# A nanobody against an AsnC/Lrp ligand binding domain

Our starting design is a nanobody that sits with its CDR3 along an exposed strand of its target, while CDR2 and the framework lean on a neighboring helix. The target is an AsnC/Lrp ligand binding domain-containing transcription regulator from Polymorphobacter, possibly one domain of it. Every structure and outcome here is computed, and none is measured.

Target sequence: MQTFFIFVSCRRGQTYTVGRAILKEVPGVKEVSSISGKWDLLVQLAVDEARDVGELINERLAAIEGIRKTKTLVAYYVYNPEDVFF

Starting nanobody: QVQLQESGGGLVQTGGSLRLSCKASGRTSSIKSMAWSRQAPGKQREFVASILWSNGWTYYSGSVKGRFTVSRDNAKETVYLQMNDLKPEDSAVYYCAALDEDVFDTDPDDYDYWGRGTQVTVSS

Predicted complex (target, then binder):
């Protein structure tokens, strides 16, 4: 399982529509958040390691109307509350 | 302190192919991702494709997916763009860019280093 965080900028007025489309159309999406700053959305995506992430993003994410730009970060490790040792 | 030099541009007929090269020099150990962007006359610079140095993972704009392939040769510190099934709308100056971040970024304004560009012209 490989996790990615994707920042998305959207055409003016289309952030809600794009966020919903990402949830509907992109397999492996865990969360979509509307955020402040340069980017409009932050997407957490988890994919099977056997799949080319560029292919998934190009097939599903890039096809969504209203997306202007993206920045994709590779997550090396996802820390969870359960990871705290006593 | 990274220098980028594109080559391989030229004139080609619709349906043809070209292979662009981008050679990096200088402090190339700081490069973590490289990208191709293009700019047609009167248009804004647009993202074409990118590749991560560390693992060779690639990402393509929707307009070129399936027709273009980005690759790297780390020993030569060179990135390539193989362009197949070229169309008149692919005519542009193609720029190589580099970033000291291990990310796919489709915003040309986020890249730190740029080459001087190479002209690609696709005749109908």
């Amino acid at each position: 399982m490989q996790t990615f965080f994707i920042f998305v900028s959207c055409r003016r007025g289309q952030t809600y529509t794009v966020g919903r489309a990402i949830l509907k159309e992109v397999p492996g999406v865990k969360e979509v958040s509307s955020i402040s700053g340069k980017w409009d959305l932050l997407v957490q995506l988890a994919v099977d390691e056997a799949r080319d992430v560029g292919e998934l993003i190009n097939e599903r994410l890039a096809a969504i109307e209203g997306i202007r730009k993206t920045k994709t970060l590779v997550a090396y490790y996802v820390y969870n509350p359960e990871d705290v040792f006593f | 302190q990274v220098q980028l030099q594109e080559s391989g541009g030229g004139l080609v007929q619709t349906g043809g192919s070209l292979r662009l090269s981008c050679k990096a020099s200088g402090r190339t150990s700081s490069i973590k991702s490289m990208a191709w962007s293009r700019q047609a006359p009167g248009k804004q610079r647009e993202f074409v494709a990118s590749i991560l140095w560390s693992n060779g993972w690639t990402y393509y704009s929707g307009s070129v997916k399936g027709r273009f392939t980005v690759s790297r040769d780390n020993a030569k510190e060179t990135v390539y763009l193989q362009m197949n099934d070229l169309k008149p709308e692919d005519s542009a100056v193609y720029y190589c860019a580099a970033l000291d971040e291990d990310v796919f970024d489709t915003d040309p304004d986020d890249y730190d280093y740029w080459g001087r560009g190479t002209q690609v012209t696709v005749s109908s």

Numbering is sequential along each chain, with no antibody scheme. In CDR3, F104 and T106 make backbone hydrogen bonds to target T72 and T70. Binder E101 forms a salt bridge with target K71, and D107 and D110 also pair with target lysines. In CDR2, W57 covers target F4, V53 and V74, and Y59 rests on the target helix at I57 and N58. This design is our first lead, and each mutant is built on and compared with the current lead.

## 1. D105→M + T106→S

With D105→M + T106→S, predicted affinity increases. In CDR3, methionine lies against target K71 as aspartate did, and may suit the lysine's hydrocarbon stem. Serine keeps the threonine's bonds to the backbone of target T70, adding another hydrogen bond and closer packing there.

The pose also shifts: binder F47 reaches target N58, binder K65 pairs with target D52, and binder D107 loses target K38. We cannot credit either mutation alone, and both enter the current lead.

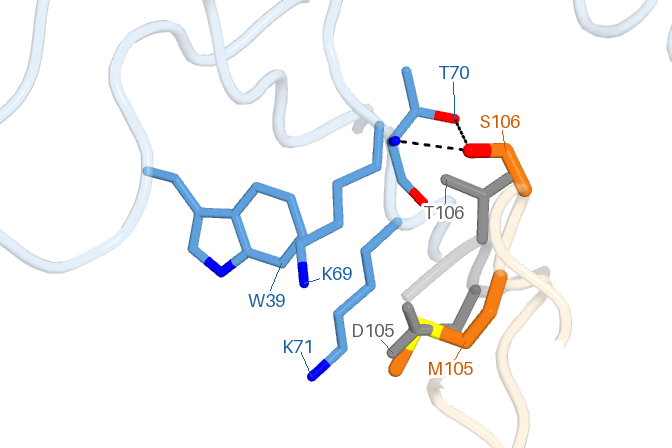
D105→M + T106→S, with old side chains in gray, new ones in orange, and target W39, K69, T70 and K71 in blue. The close-ups each come from a single predicted structure, whose polar contacts are dashed; the description keeps to bonds found in a majority of the models.

## 2. V103→W

V103→W is computed to be strongly unfavorable. The CDR3 valine rests against target K71 and L73, and with tryptophan the model cannot place the nanobody reliably. The large ring probably lacks room beside the strand, so valine stays.

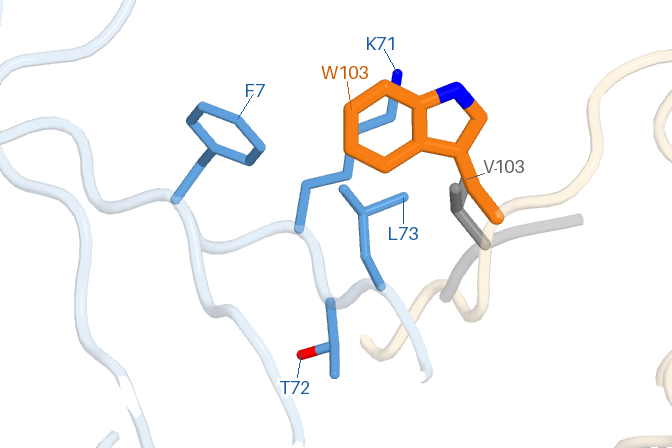
V103→W beside target F7, K71, T72 and L73.

## 3. Y59→N

Predicted affinity rises with Y59→N. In the current lead, this CDR2 tyrosine leans on target V53, whereas asparagine hydrogen bonds to target N58. A compact amide, able to donate and accept hydrogen bonds, seems a good match for this polar spot on the helix. Although binder K65 loses its salt bridge and F104 its contacts with the helix, N59 is carried forward.

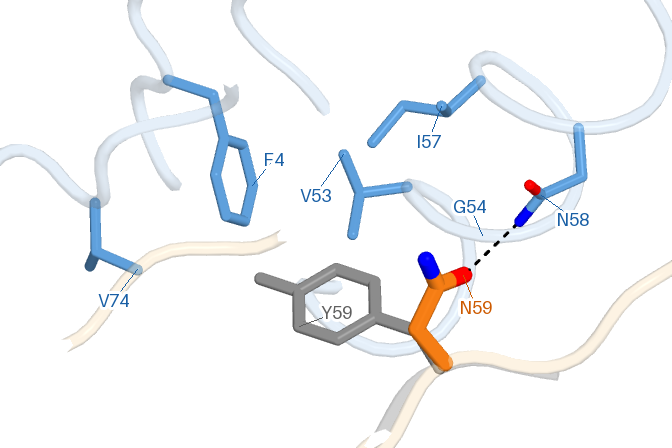
Y59→N near target V53, G54, I57 and N58.

## 4. D107→T

D107→T is far inferior by the score. Like aspartate, threonine lies against target K69, and it adds backbone hydrogen bonds with target T70. However, binder S106 loses one of its own bonds to that threonine, and a negative charge disappears from beside a lysine. Either loss might outweigh the new contacts, and we keep D107.

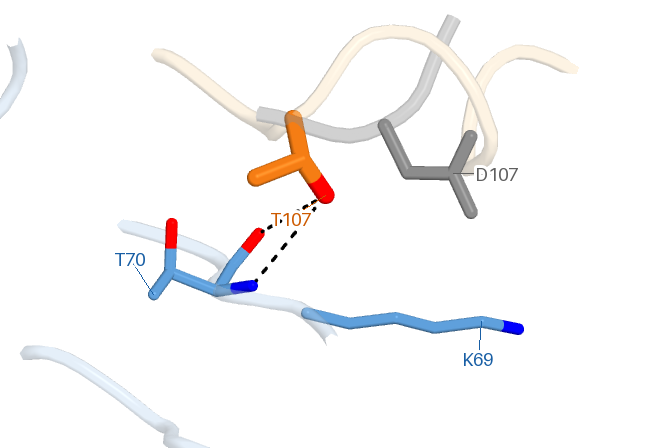
D107→T beside target K69 and T70.

## 5. W57→I

W57→I leaves predicted affinity about where it was. The CDR2 tryptophan spreads across target Q2, F4, A50 and V74, while isoleucine finds no lasting contact. That patch may contribute less than its size suggests, though the contacts do not explain the tie. The current lead retains W57.

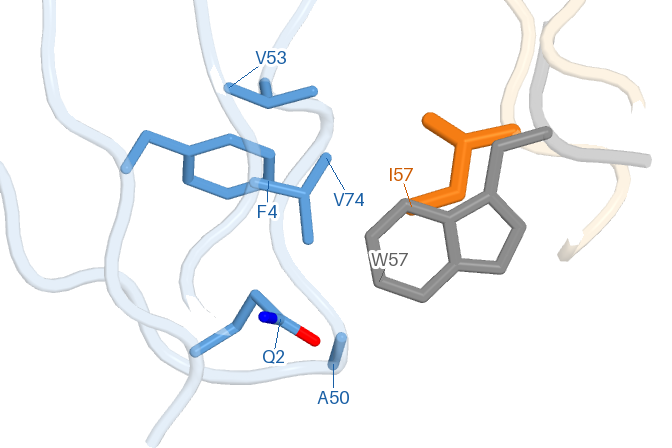
W57→I near target Q2, F4, A50 and V74.

## 6. W57→K + D102→Y

For W57→K + D102→Y, predicted affinity falls sharply, and no dependable pose emerges. Lysine brings a charge to the position facing a largely hydrophobic patch. Tyrosine replaces a small CDR3 aspartate that only grazes target Y76. This mutant cannot tell us which is responsible, and neither is kept.

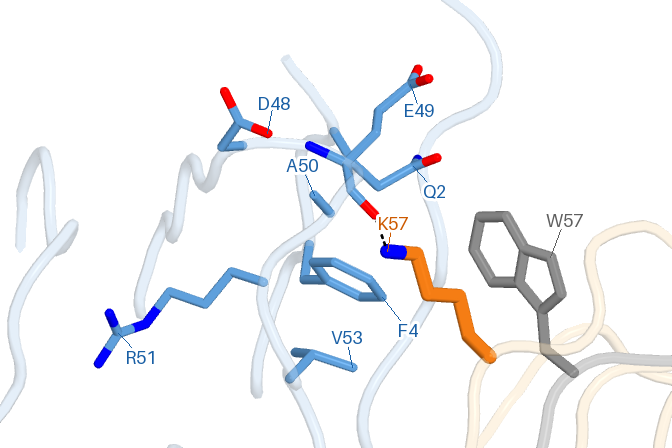
W57→K near target Q2, F4, A50 and V53.

## 7. W57→F

By the score, W57→F is level with the current lead. Phenylalanine preserves the tryptophan's contacts with target Q2, F4 and V74 but misses A50, and binder K65 regains target D52. A smaller ring appears sufficient here without offering an advantage, so the lead is unchanged.

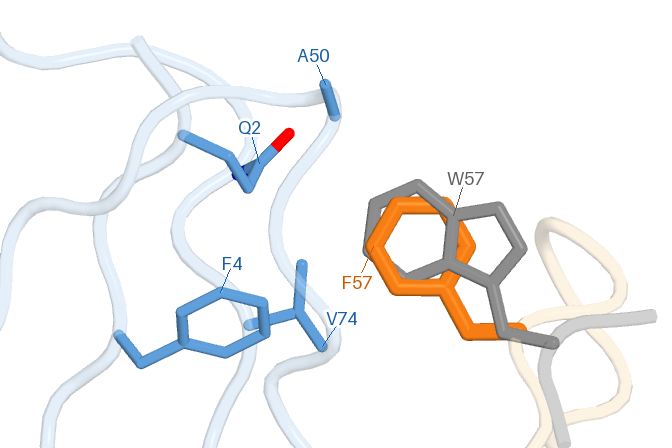
W57→F against target Q2, F4, A50 and V74.

## 8. S54→A + D102→S

The pair S54→A + D102→S is computed to be roughly neutral. Alanine removes the hydrogen bond from CDR2 to target Y76, and serine at 102 brushes that tyrosine as lightly as aspartate did. Unless the effects cancel, neither that bond nor the charge at 102 seems essential. We adopt neither mutation.

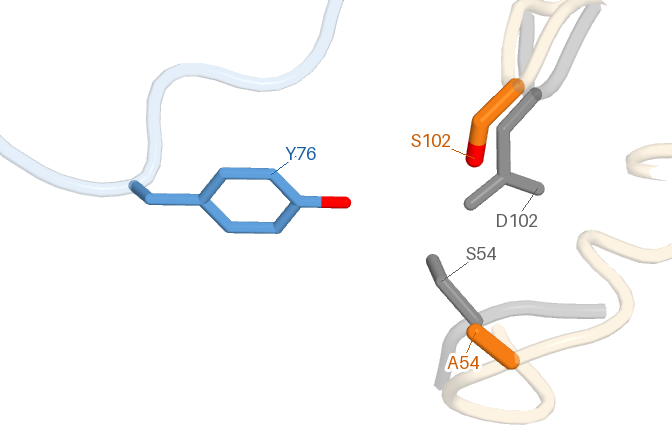
S54→A + D102→S around target Y76.

## 9. D102→I

A large decrease in predicted affinity follows D102→I. Aspartate has only a glancing contact with target Y76, yet with isoleucine the complex has no trustworthy pose. So slight a contact cannot explain this. Perhaps a small polar residue supports the shape of CDR3, and aspartate remains.

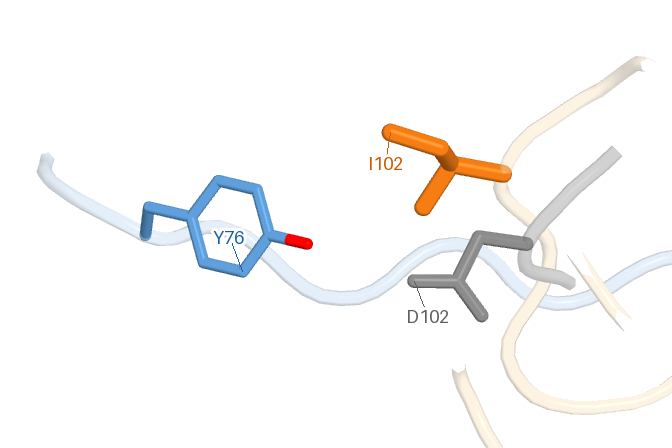
D102→I near target Y76.

## 10. N59→A + F104→I

N59→A + F104→I is inferior by the score. Alanine gives up the hydrogen bond to target N58 and merely skims target D52 and G54. Isoleucine keeps the backbone bond to target T72 but loses the ring's packing against it. Either loss could matter, and the pair is set aside.

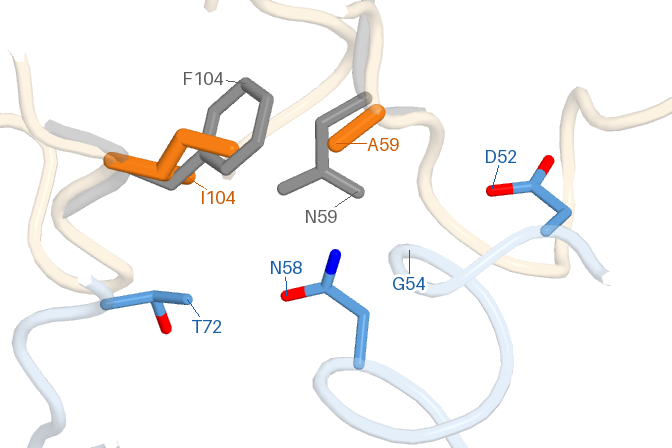
N59→A + F104→I near target D52, G54, N58 and T72.

## 11. S106→H

With S106→H, predicted affinity drops steeply. Serine fits closely against target T70 and makes several hydrogen bonds to it. Histidine holds only the bond between the two backbones. Its ring is probably too bulky to take over the hydroxyl's role where the chains run so close, and S106 stays.

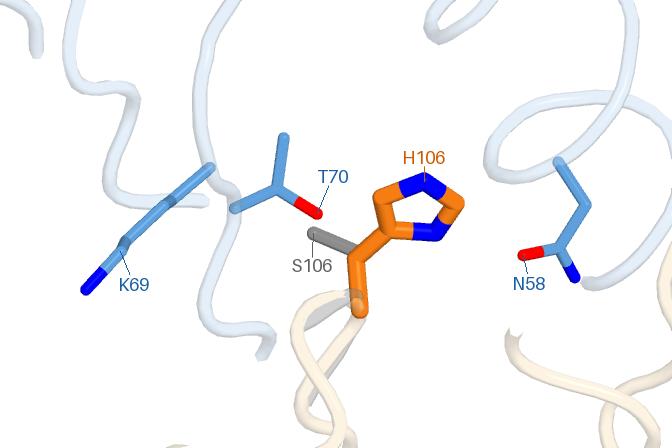
S106→H near target N58, K69 and T70.

## 12. N59→K

N59→K is computed to be unfavorable. Lysine still hydrogen bonds to target N58 and even packs against it, so the contacts alone do not account for the decline. A long, flexible, charged side chain may cost more to hold in place than a short amide. We keep asparagine.

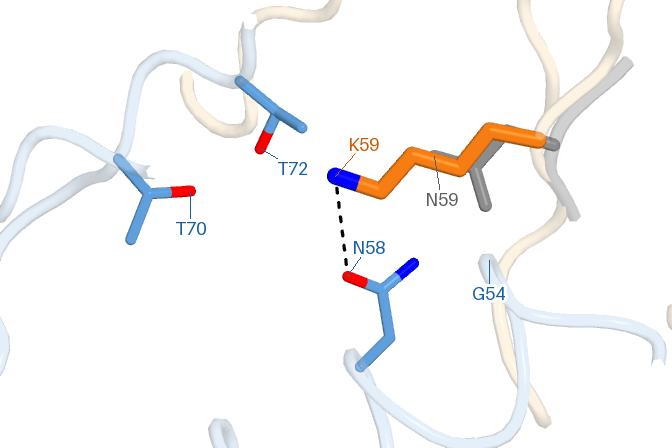
N59→K near target G54, N58, T70 and T72.

## 13. D110→Y

Predicted affinity decreases with D110→Y. In the current lead, this CDR3 aspartate forms a salt bridge with target K69. Tyrosine cannot replace that charge pairing and makes only a faint contact with target K71. The lost bridge is the likely cost, and D110 is retained.

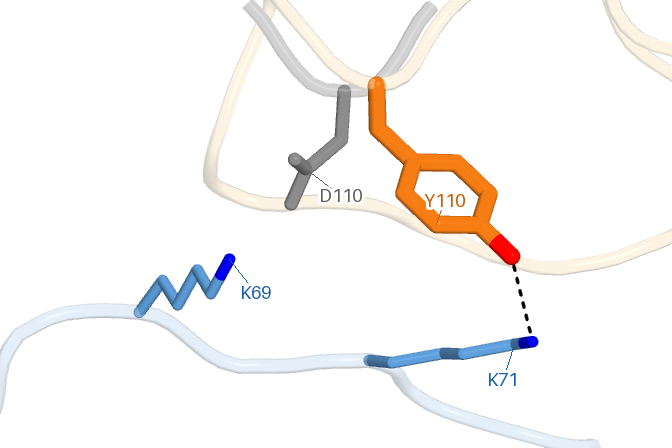
D110→Y near target K69 and K71.

## 14. N59→Y + S106→T

N59→Y + S106→T scores as far inferior to the current lead. Both positions return to their starting residues, while M105 remains. Tyrosine lies on target G54, I57 and N58 without the asparagine's hydrogen bond. Threonine keeps the hydrogen bonds to target T70 but loses serine's packing.

This agrees with the earlier preference for N59, though it does not isolate the cost of threonine. Neither reversal is kept.

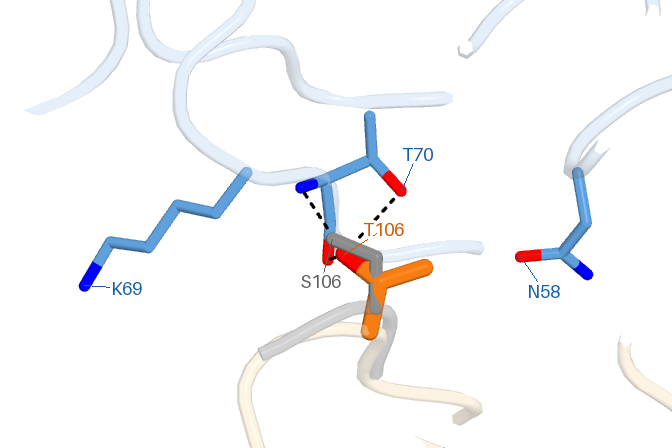
S106→T near target N58, K69 and T70.

## 15. D102→Y

On its own, D102→Y is computed to be highly unfavorable. Tyrosine makes only marginal contact with target Y76, as aspartate does, and grazes target L73. Meanwhile, binder S106 loses a hydrogen bond to target T70, hinting that bulk at 102 disturbs the loop further along. This mutation could by itself account for the decline in mutant 6, leaving the effect of K57 unresolved. D102 stays.

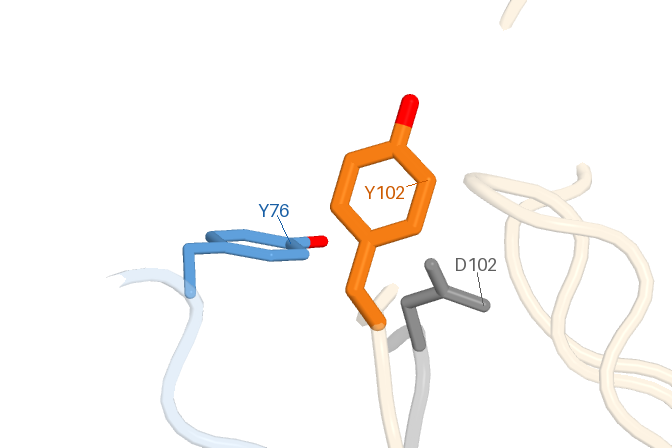
D102→Y near target Y76.

## 16. F104→Y + M105→E

F104→Y + M105→E lowers predicted affinity. Tyrosine preserves the phenylalanine's contacts with target T72, reaches target I57 and hydrogen bonds to target N58. Glutamate lies along target K71 as methionine did and adds a salt bridge.

These gains do not explain the result. Shedding water from the new polar groups may cost more than their bonds return, but we cannot separate the mutations, and both are dropped.

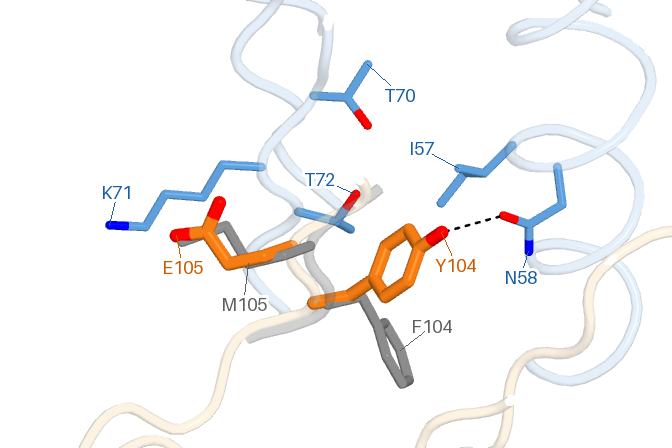
F104→Y + M105→E near target I57, N58, K71 and T72.

## 17. V103→S

V103→S is superior by the score. Serine keeps the valine's contact with target K71 and lets go of L73. In CDR2, W57 moves off target Q2 and A50 onto V53 and I57, while S54 trades its hydrogen bond to target Y76 for packing. Given the tryptophan result, a smaller residue at 103 may let the nanobody settle more comfortably. S103 joins the current lead.

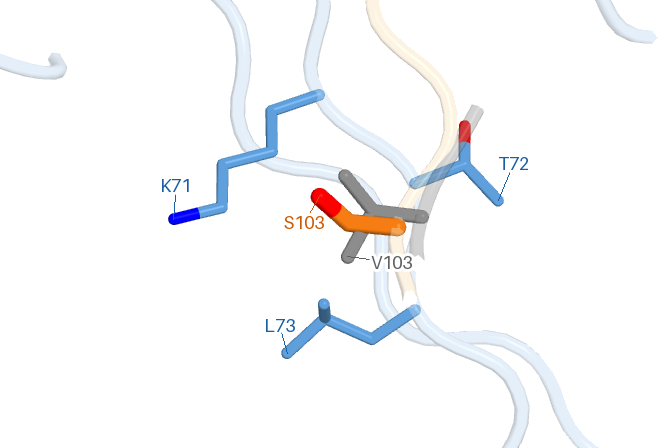
V103→S beside target K71, T72 and L73.

## The resulting design

The best design overall carries Y59→N + V103→S + D105→M + T106→S. It is far superior to the start by the score, and its interface is predicted with confidence.

Final nanobody: QVQLQESGGGLVQTGGSLRLSCKASGRTSSIKSMAWSRQAPGKQREFVASILWSNGWTNYSGSVKGRFTVSRDNAKETVYLQMNDLKPEDSAVYYCAALDEDSFMSDPDDYDYWGRGTQVTVSS

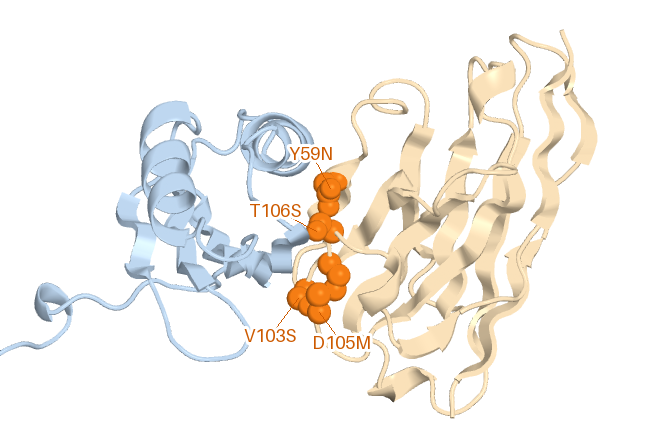
The final complex, with the target in pale blue, the binder in pale orange, and side chains that differ from the start as orange spheres.

## What this target wants

The predictions favor a CDR3 that pairs its backbone with target T70 and T72, using phenylalanine at 104 and a small hydroxyl, serine, at 106. Around target K69, they favor keeping binder D107 and D110. Target K71 is met by the charge of binder E101 and the packing of M105, although methionine's own contribution is never isolated.

On the helix, the predictions prefer a short amide at binder position 59 for target N58, supported by framework F47 and Y60, with K65 reaching target D52 and E59. Binder position 57 covers the hydrophobic patch around target F4 and V74 but is forgiving, with phenylalanine and isoleucine scoring about as well as tryptophan.

Above all, the predictions favor small polar side chains at binder positions 102, 103 and 106. They argue against bulk at those sites, against removing the acids near target K69, and against assuming that extra contacts make a better design.